# A minibinder for a mycobacterial HTH merR-type domain-containing protein

The target was an HTH merR-type domain-containing protein from Mycobacterium.

Target sequence: MYGISVAAELAGTGAQSLRLYERHGLVTPARSDGGTRRYSADDLARLRRITELVAAGVNLAGVARILNLEDDNAALRADIMRLQAGKRSRGSGSKARRGKTARDKHSST

Starting minibinder: MKEKIKKLLELMKKYLDSEEVIEEVMKTAKEIASLPEPSAVSVSGFKGGKKVVVDIILDINGKVWFDFYDADDPDNEEYIDIPKEEVLQ

Predicted complex (target, then binder):
Amino acid sequence: MYGISVAAELAGTGAQSLRLYERHGLVTPARSDGGTRRYSADDLARLRRITELVAAGVNLAGVARILNLEDDNAALRADIMRLQAGKRSRGSGSKARRGKTARDKHSST
Amino acid sequence: MKEKIKKLLELMKKYLDSEEVIEEVMKTAKEIASLPEPSAVSVSGFKGGKKVVVDIILDINGKVWFDFYDADDPDNEEYIDIPKEEVLQ
Repeated sequence: MYGISVAAELAGTGAQSLRLYERHGLVTPARSDGGTRRYSADDLARLRRITELVAAGVNLAGVARILNLEDDNAALRADIMRLQAGKRSRGSGSKARRGKTARDKHSST
Repeated sequence: MKEKIKKLLELMKKYLDSEEVIEEVMKTAKEIASLPEPSAVSVSGFKGGKKVVVDIILDINGKVWFDFYDADDPDNEEYIDIPKEEVLQ
């Protein structure tokens, strides 16, 4: 866990930029009981990603959209991997699509 | 209508000794309020020999934030947000 000054150094930017990103909802650090910001390692990874995109000329609205799309892409890829890792061989006999859904009467279990 | 500007001036006098720095904060705020994209910049000053920072932040909703804090305690800010139109007059 890191305070704002250390997090800014590690992300390669200034503390005012971290406040700007927080007010845009791009990062949401935890707060200690005393109200001090606590940045996690995951927060630092996100801050570095934001800094990269800003350095590439992306404005903050674009950064927010890219981060959301990257999160969605990661989730979809995880879903694909889970489905592909299914234990049972499906489609033996080339019925993987099951296009004839009306044929479950004599289920060939 | 001008209540937020008066409160901003009160905060500036609370955190800053120098009229020159107060003028720099307002000049910088007007420059940032005119920008087409979100932006942030810091202005430093002093109060009673202690370094103070003012972060001036234009957000995507057209508000200008003024975050005042001691340089030694950056997580304990006081702040106010003002529509950029009021900053520009």

All structures here were computed, and each shift in binding is a model's judgment of a predicted interface, not a measurement.

## The fourth strand and the loops

The first candidate carried Y79E and was predicted to bind more tightly than the starting design. On the binder's fourth strand, Tyr79 had only grazed the target's helical Arg23, whereas glutamate formed a salt bridge with it. Pairing opposite charges plausibly outweighed a loss elsewhere, as the binder's Ile60 gave up a backbone hydrogen bond to the target's His24 and its packing against Ala61. This candidate became the template, the best design so far, on which further changes were made and judged.

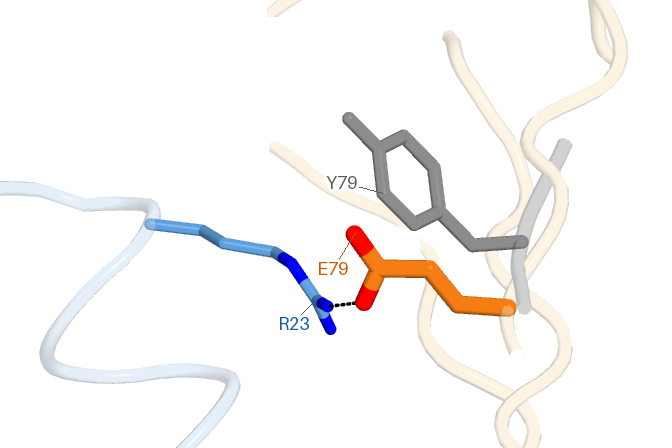
Y79E beside the target's Arg23, with the old side chain in gray, the new one in orange and target residues in blue. Each close-up shows one of several predicted models, with close polar atoms joined by dashes; the text counts only contacts that most of the models share.

With E37A, predicted affinity fell sharply. The binder's loop residue Glu37 had made only a glancing contact with the target's Asn59, yet with alanine there the model could not place the binder reliably. So faint a contact did not explain so large an effect, and the template kept Glu37.

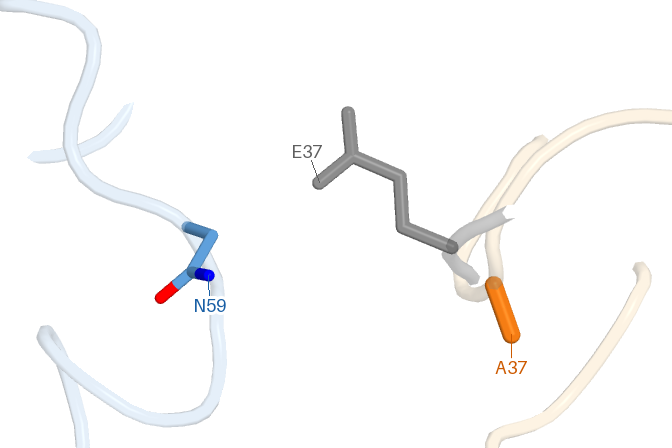
E37A, laid onto the earlier design's pose, with the target's Asn59.

I60V+E79I was far less likely to bind, by the model, and was dropped. In the template, the binder's loop residue Ile60 had rested against the target's His24 while Glu79 paired with Arg23. Valine is shorter than isoleucine, and isoleucine cannot form a salt bridge, so either change could have mattered. No dependable arrangement of the complex emerged.

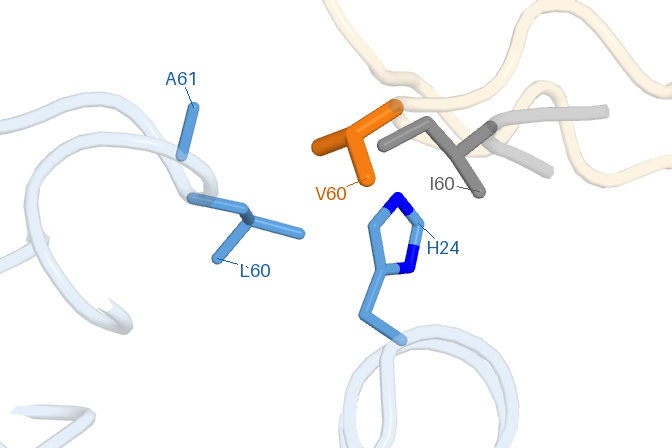
I60V with the target's His24, Leu60 and Ala61.

## Around the target's Arg19

E77L was predicted to be damaging, and Glu77 stayed. From a binder loop, this glutamate had formed salt bridges with the target's Arg19, on a helix, and Arg37, on a strand. Leucine still packed against Arg19 but could pair with neither charge, and the binder's Ile57 and Asp67 also lost their packing on Arg19. Hydrophobic contact appeared to be a poor substitute for the carboxylate here.

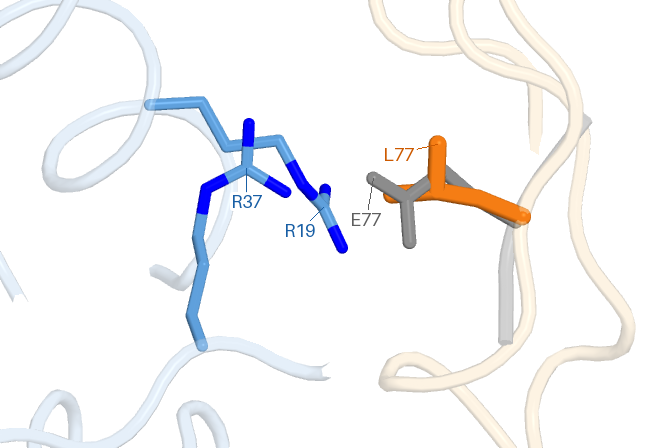
E77L with the target's Arg19 and Arg37.

Predicted affinity rose with D67Y, which joined the template. Asp67, on the binder's third strand, had packed against the target's Arg19 and formed a salt bridge with Arg23. Tyrosine kept only the packing, while the binder's Glu79 lost its own bridge to Arg23 and Glu77 stopped packing on Arg19. The contacts alone did not account for the gain, although an aromatic ring can offer a broad surface to an arginine side chain. Salt bridges were evidently not all equally valuable.

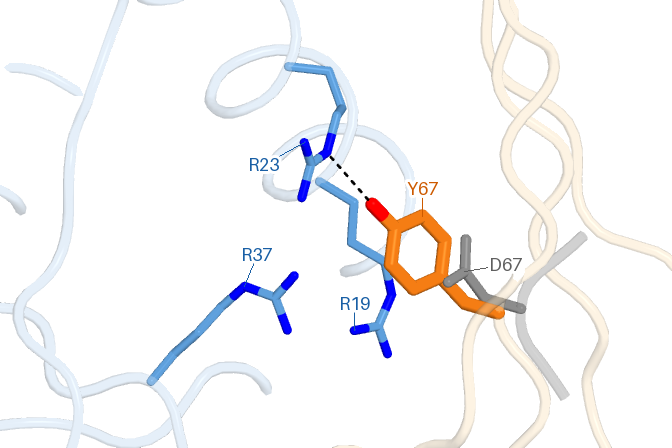
D67Y with the target's Arg19, Arg23 and Arg37.

The candidate with D55E was predicted to bind much more weakly and was set aside. On the binder's second strand, Asp55 had packed against the target's Gln16 and Arg19 and formed a salt bridge with the latter. Glutamate did all the same things. Elsewhere, the binder's Glu79 gained a bridge to the target's Arg37, and Pro74 came away from its Ile4. The extra methylene may have shifted how the binder sat, though the retained contacts gave little sign of trouble.

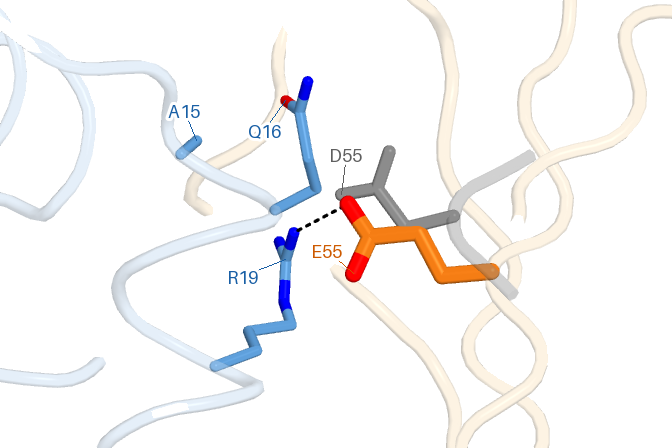
D55E with the target's Ala15, Gln16 and Arg19.

## The central strands and neighboring loops

A40G+I60E was predicted to be severely damaging, leaving the template as it was. Ala40, on the binder's first strand, had nestled against the target's Gln16 and Leu20, which glycine scarcely reached. Glu60 only brushed the target's Arg23 and His24, much as isoleucine had brushed His24. The binder's Asp59 gained packing on Arg23, but Asp55 lost its packing on Arg19, and Pro74 on Ile4. Removing alanine's methyl group may have loosened the fit, although the effect of Glu60 could not be separated.

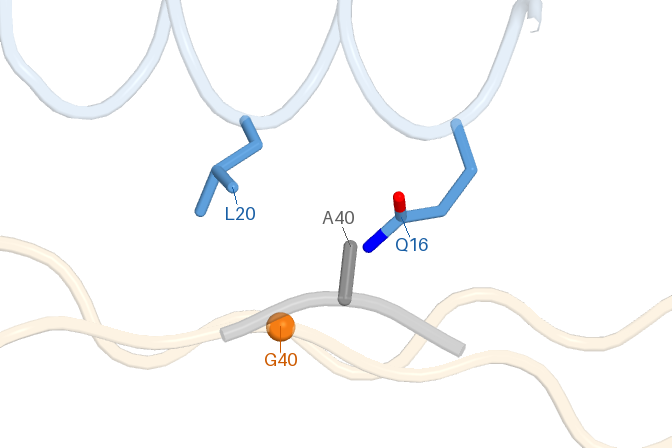
A40G with the target's Gln16 and Leu20.

By the model, I57V+N61E was more likely to bind, and both changes were carried forward. On the binder's second strand, Ile57 had packed against the target's Arg19 and Leu20. The smaller valine lay against Leu20 and Arg23, and the binder's Glu79 regained its salt bridge with Arg23. Neither asparagine nor glutamate at loop position 61 made lasting contact with the target. Repacking around valine was a plausible cause, but the added negative charge could also have suited this arginine-rich surface.

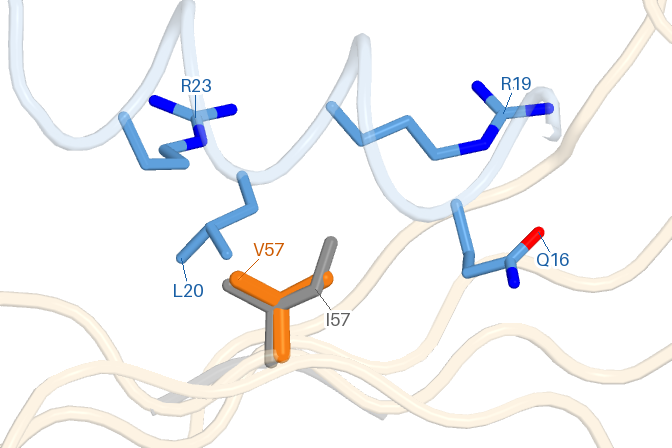
I57V with the target's Gln16, Arg19, Leu20 and Arg23.

Y69D+E77K brought a steep fall in predicted affinity and was rejected. On the binder's third strand, Asp69 formed a salt bridge with the target's Arg19, where tyrosine had packed. Lys77, however, held no stable contact in place of glutamate's bridges to Arg19 and Arg37. The same binder loop lost Pro74's backbone hydrogen bond to Arg19 and Asp75's contacts with the target's Gly3 and Ile4. A positive charge facing arginines probably unsettled the loop, though losing the tyrosine ring may also have contributed.

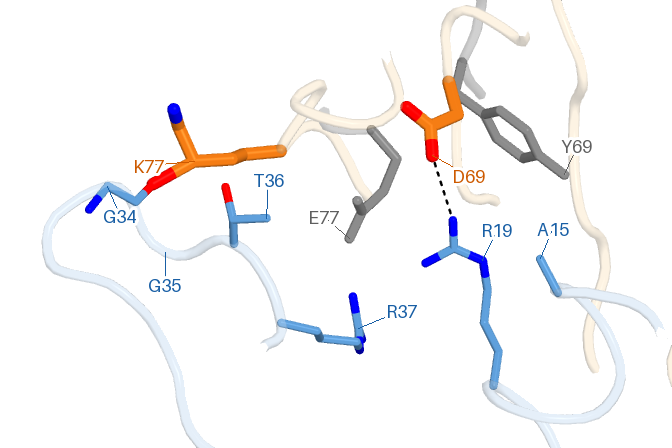
Y69D+E77K with the target's Ala15, Arg19, Gly34, Gly35, Thr36 and Arg37.

S39K was predicted to bind more weakly, so serine remained. At this position on the binder's first strand, both side chains merely skimmed the target's Leu20. The only new contact was between the binder's Asp59 and the target's Arg23, which did not explain the decline. Extra positive charge near a positive surface was one possible reason.

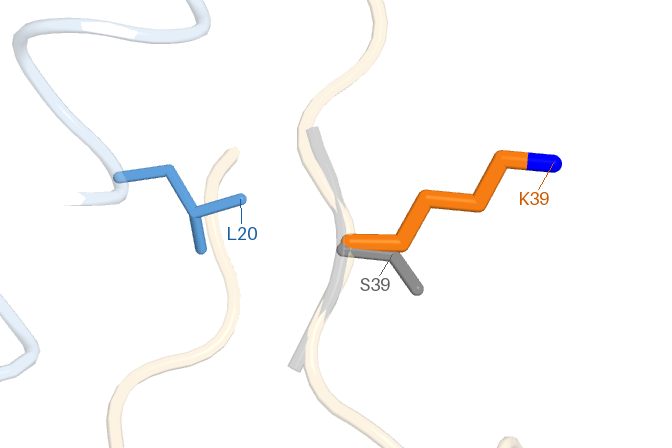
S39K with the target's Leu20.

## The edges of the interface

The model rated E37L+E79D far less likely to bind, and neither change was kept. In the binder's loop, Leu37 lost glutamate's light touch on the target's Asn59. On the fourth strand, Asp79 retained the negative charge but made no consistent contact, perhaps being too short to reach the target's Arg23. Since replacing Glu37 alone had already been very costly in the model, the lost salt bridge could not simply take the blame.

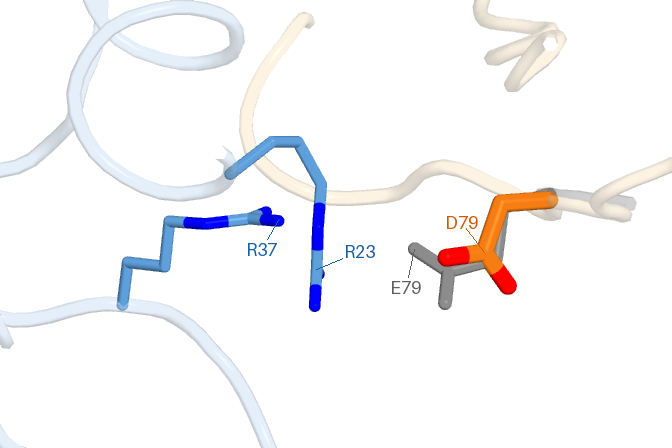
E79D with the target's Arg23 and Arg37.

V41G+P74A was predicted to be advantageous and became the new template. Position 41, on the binder's first strand, hardly met the target's Gln16 as either valine or glycine. In the loop, Ala74 gave up proline's packing on the target's Ser5 but preserved the backbone hydrogen bond to Arg19. The binder's Glu37 now packed against the target's Asn59 and Val57 against Arg19, while Ser42 traded a hydrogen bond to Gln16 for packing. Both changes allow more backbone freedom, which may have let neighboring residues settle, but neither was tested alone.

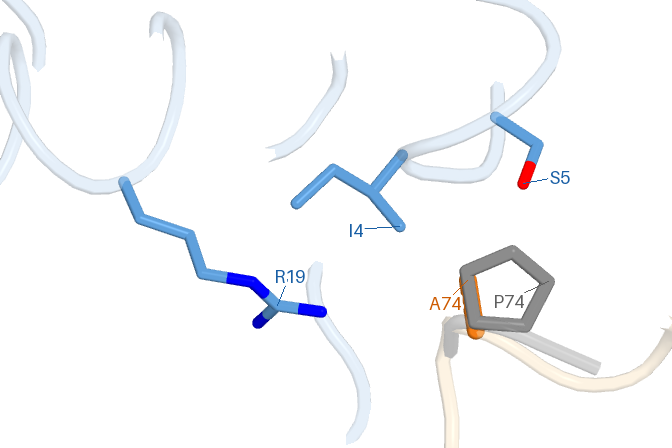
P74A with the target's Ile4, Ser5 and Arg19.

## Polar and packing contacts along the target's helix

Predicted affinity dropped steeply with D55N, and the template kept its aspartate. Asparagine is nearly the same size but neutral. It still packed against the target's Gln16, but offered Arg19 only a hydrogen bond in place of a salt bridge and packing. The binder's Glu37 and Ser42 also lost their packing on the target's Asn59 and Gln16. Together with D55E, this suggested that the site needed both a negative charge and a short side chain.

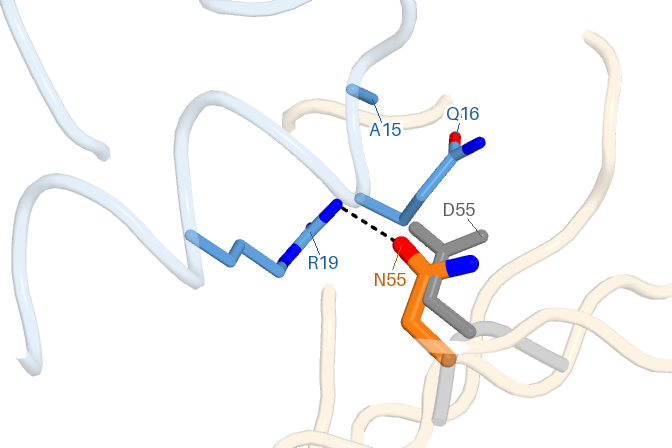
D55N with the target's Ala15, Gln16 and Arg19.

A40L+D75N was far less likely to bind, by the model, and went no further. The binder's Ala40 had fitted against the target's Gln16 and Leu20. Its loop residue Asp75 had packed on the target's Gly3 and Thr36 and hydrogen-bonded to the backbone of Ile4. After the changes, the model found no trustworthy binding position. Leucine may have been too bulky for alanine's place, or neutralizing Asp75 may have weakened the loop's hold.

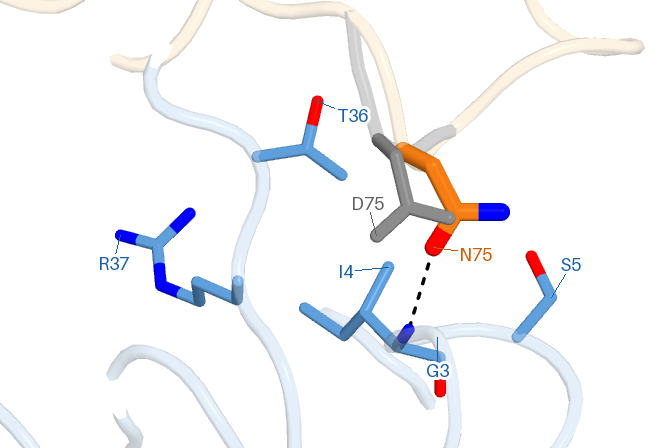
D75N with the target's Gly3, Ile4, Ser5, Thr36 and Arg37.

W65Y was predicted to be tolerated, with essentially no shift in affinity. On the binder's third strand, tyrosine packed against the target's Arg23 as tryptophan had and added a hydrogen bond to it, while the binder's Glu37 lost its packing on the target's Asn59. Either aromatic ring seemed able to cover this arginine. With no clear gain, the template retained Trp65.

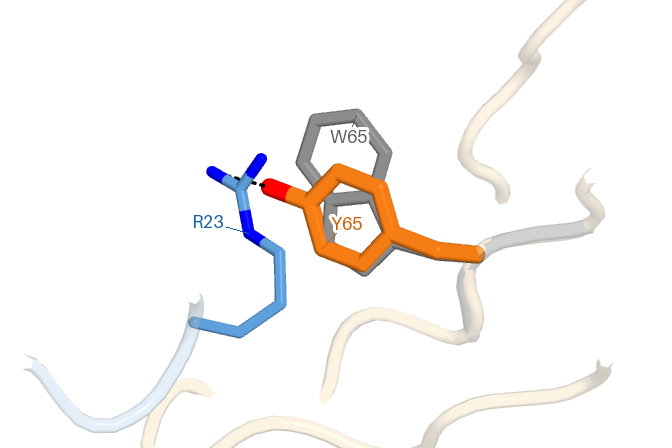
W65Y with the target's Arg23.

The candidate carrying A40T+E77D was predicted to bind far more weakly and was discarded. The binder's Thr40 still packed against the target's Gln16 and Leu20, and Asp77 still bridged Arg19 and Arg37. The binder's Glu79 even gained a bridge to Arg37. However, its Glu37, Ser42 and Tyr69 lost their packing on the target's Asn59, Gln16 and Arg19, respectively. A branched residue at 40 or a shorter acid at 77 may have preserved local contacts at the expense of the wider fit.

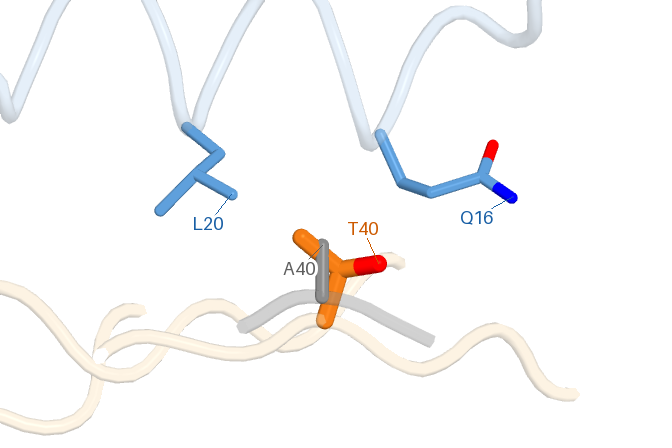
A40T with the target's Gln16 and Leu20.

G41V+D55N was predicted to be strongly damaging, so the template stood. The restored Val41 of the binder, like glycine, scarcely contacted the target's Gln16. Asn55 packed on Gln16 and Arg19 but again replaced the salt bridge with a hydrogen bond. Packing was lost from the binder's Glu37 to the target's Asn59, from Ser42 to Gln16, and from Val57 to Arg19. D55N alone had produced a large predicted loss, so this candidate said little about valine.

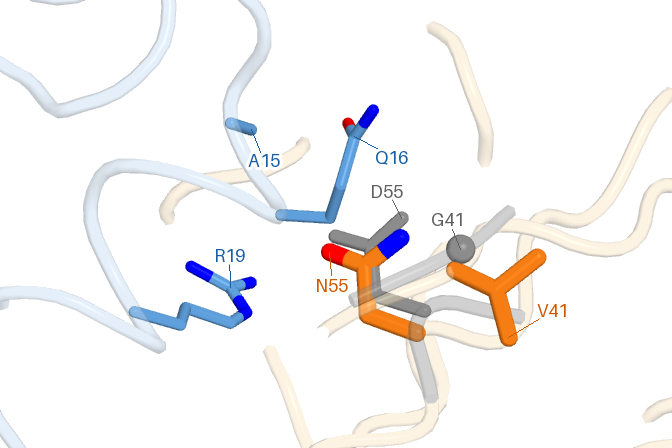
G41V+D55N with the target's Ala15, Gln16 and Arg19.

With D59E+D75N, predicted affinity fell a long way, and both changes were left out. On the binder's second strand, Glu59 packed against the target's Arg23, which aspartate had only grazed. Asn75 kept aspartate's packing on the target's Gly3 and Thr36 and its hydrogen bond to the Ile4 backbone. These contacts did not explain the fall. Both candidates containing D75N fared badly, hinting that its charge mattered, but each carried another change.

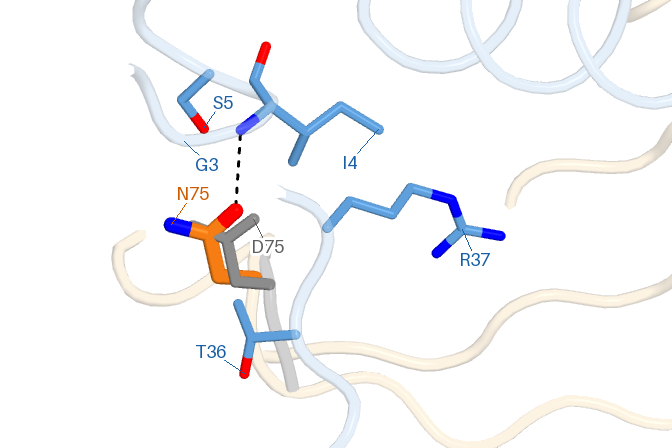
D75N with the target's Gly3, Ile4, Ser5, Thr36 and Arg37.

## The interface as a whole

The best design combined Y79E, D67Y, I57V+N61E and V41G+P74A. It was predicted to bind far more tightly than the starting design, and the model was confident in its interface.

Final minibinder: MKEKIKKLLELMKKYLDSEEVIEEVMKTAKEIASLPEPSAGSVSGFKGGKKVVVDIVLDIEGKVWFYFYDADDADNEEEIDIPKEEVLQ

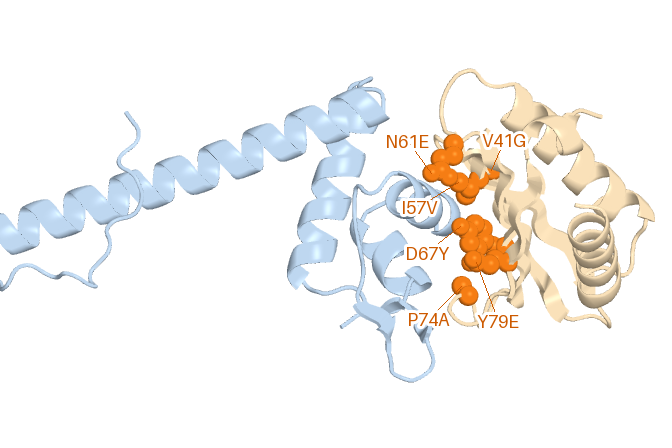
The whole final complex, with the target in pale blue, the binder in pale orange and side chains that differ from the start as orange spheres.

The predictions favored a binder that surrounded the target's Arg19, Arg23 and Arg37 with well-placed acids and aromatic rings. The clearest preference was for the binder's Asp55 opposite Arg19, where neither a longer acid nor a neutral amide served. Glutamate suited binder position 77, bridging Arg19 and Arg37, and position 79, reaching Arg23. The binder's Tyr67 and Tyr69 packed against Arg19, with Tyr67 also hydrogen-bonding to Arg23 in the final model, and either tryptophan or tyrosine at 65 covered Arg23.

Near the target's Gln16 and Leu20, the favored design used compact side chains: Ala40 against both, Ser42 against Gln16 and Val57 against Leu20 and the helical arginines. Every replacement of Ala40 fared badly, though always alongside another change. At the edges, the binder's Glu37 met the target's Asn59, Pro38 met His24, Ala74 bonded to Arg19 through its backbone, and Asp75 held the target's Gly3, Ile4 and Thr36.

The predictions argued against replacing the binder's Glu37, Asp55 or Glu77 and against lysine at 39, and more tentatively against neutralizing Asp75. They favored an acid only where its length and position fitted, since candidates could keep or even gain salt bridges and still be predicted to bind much more weakly.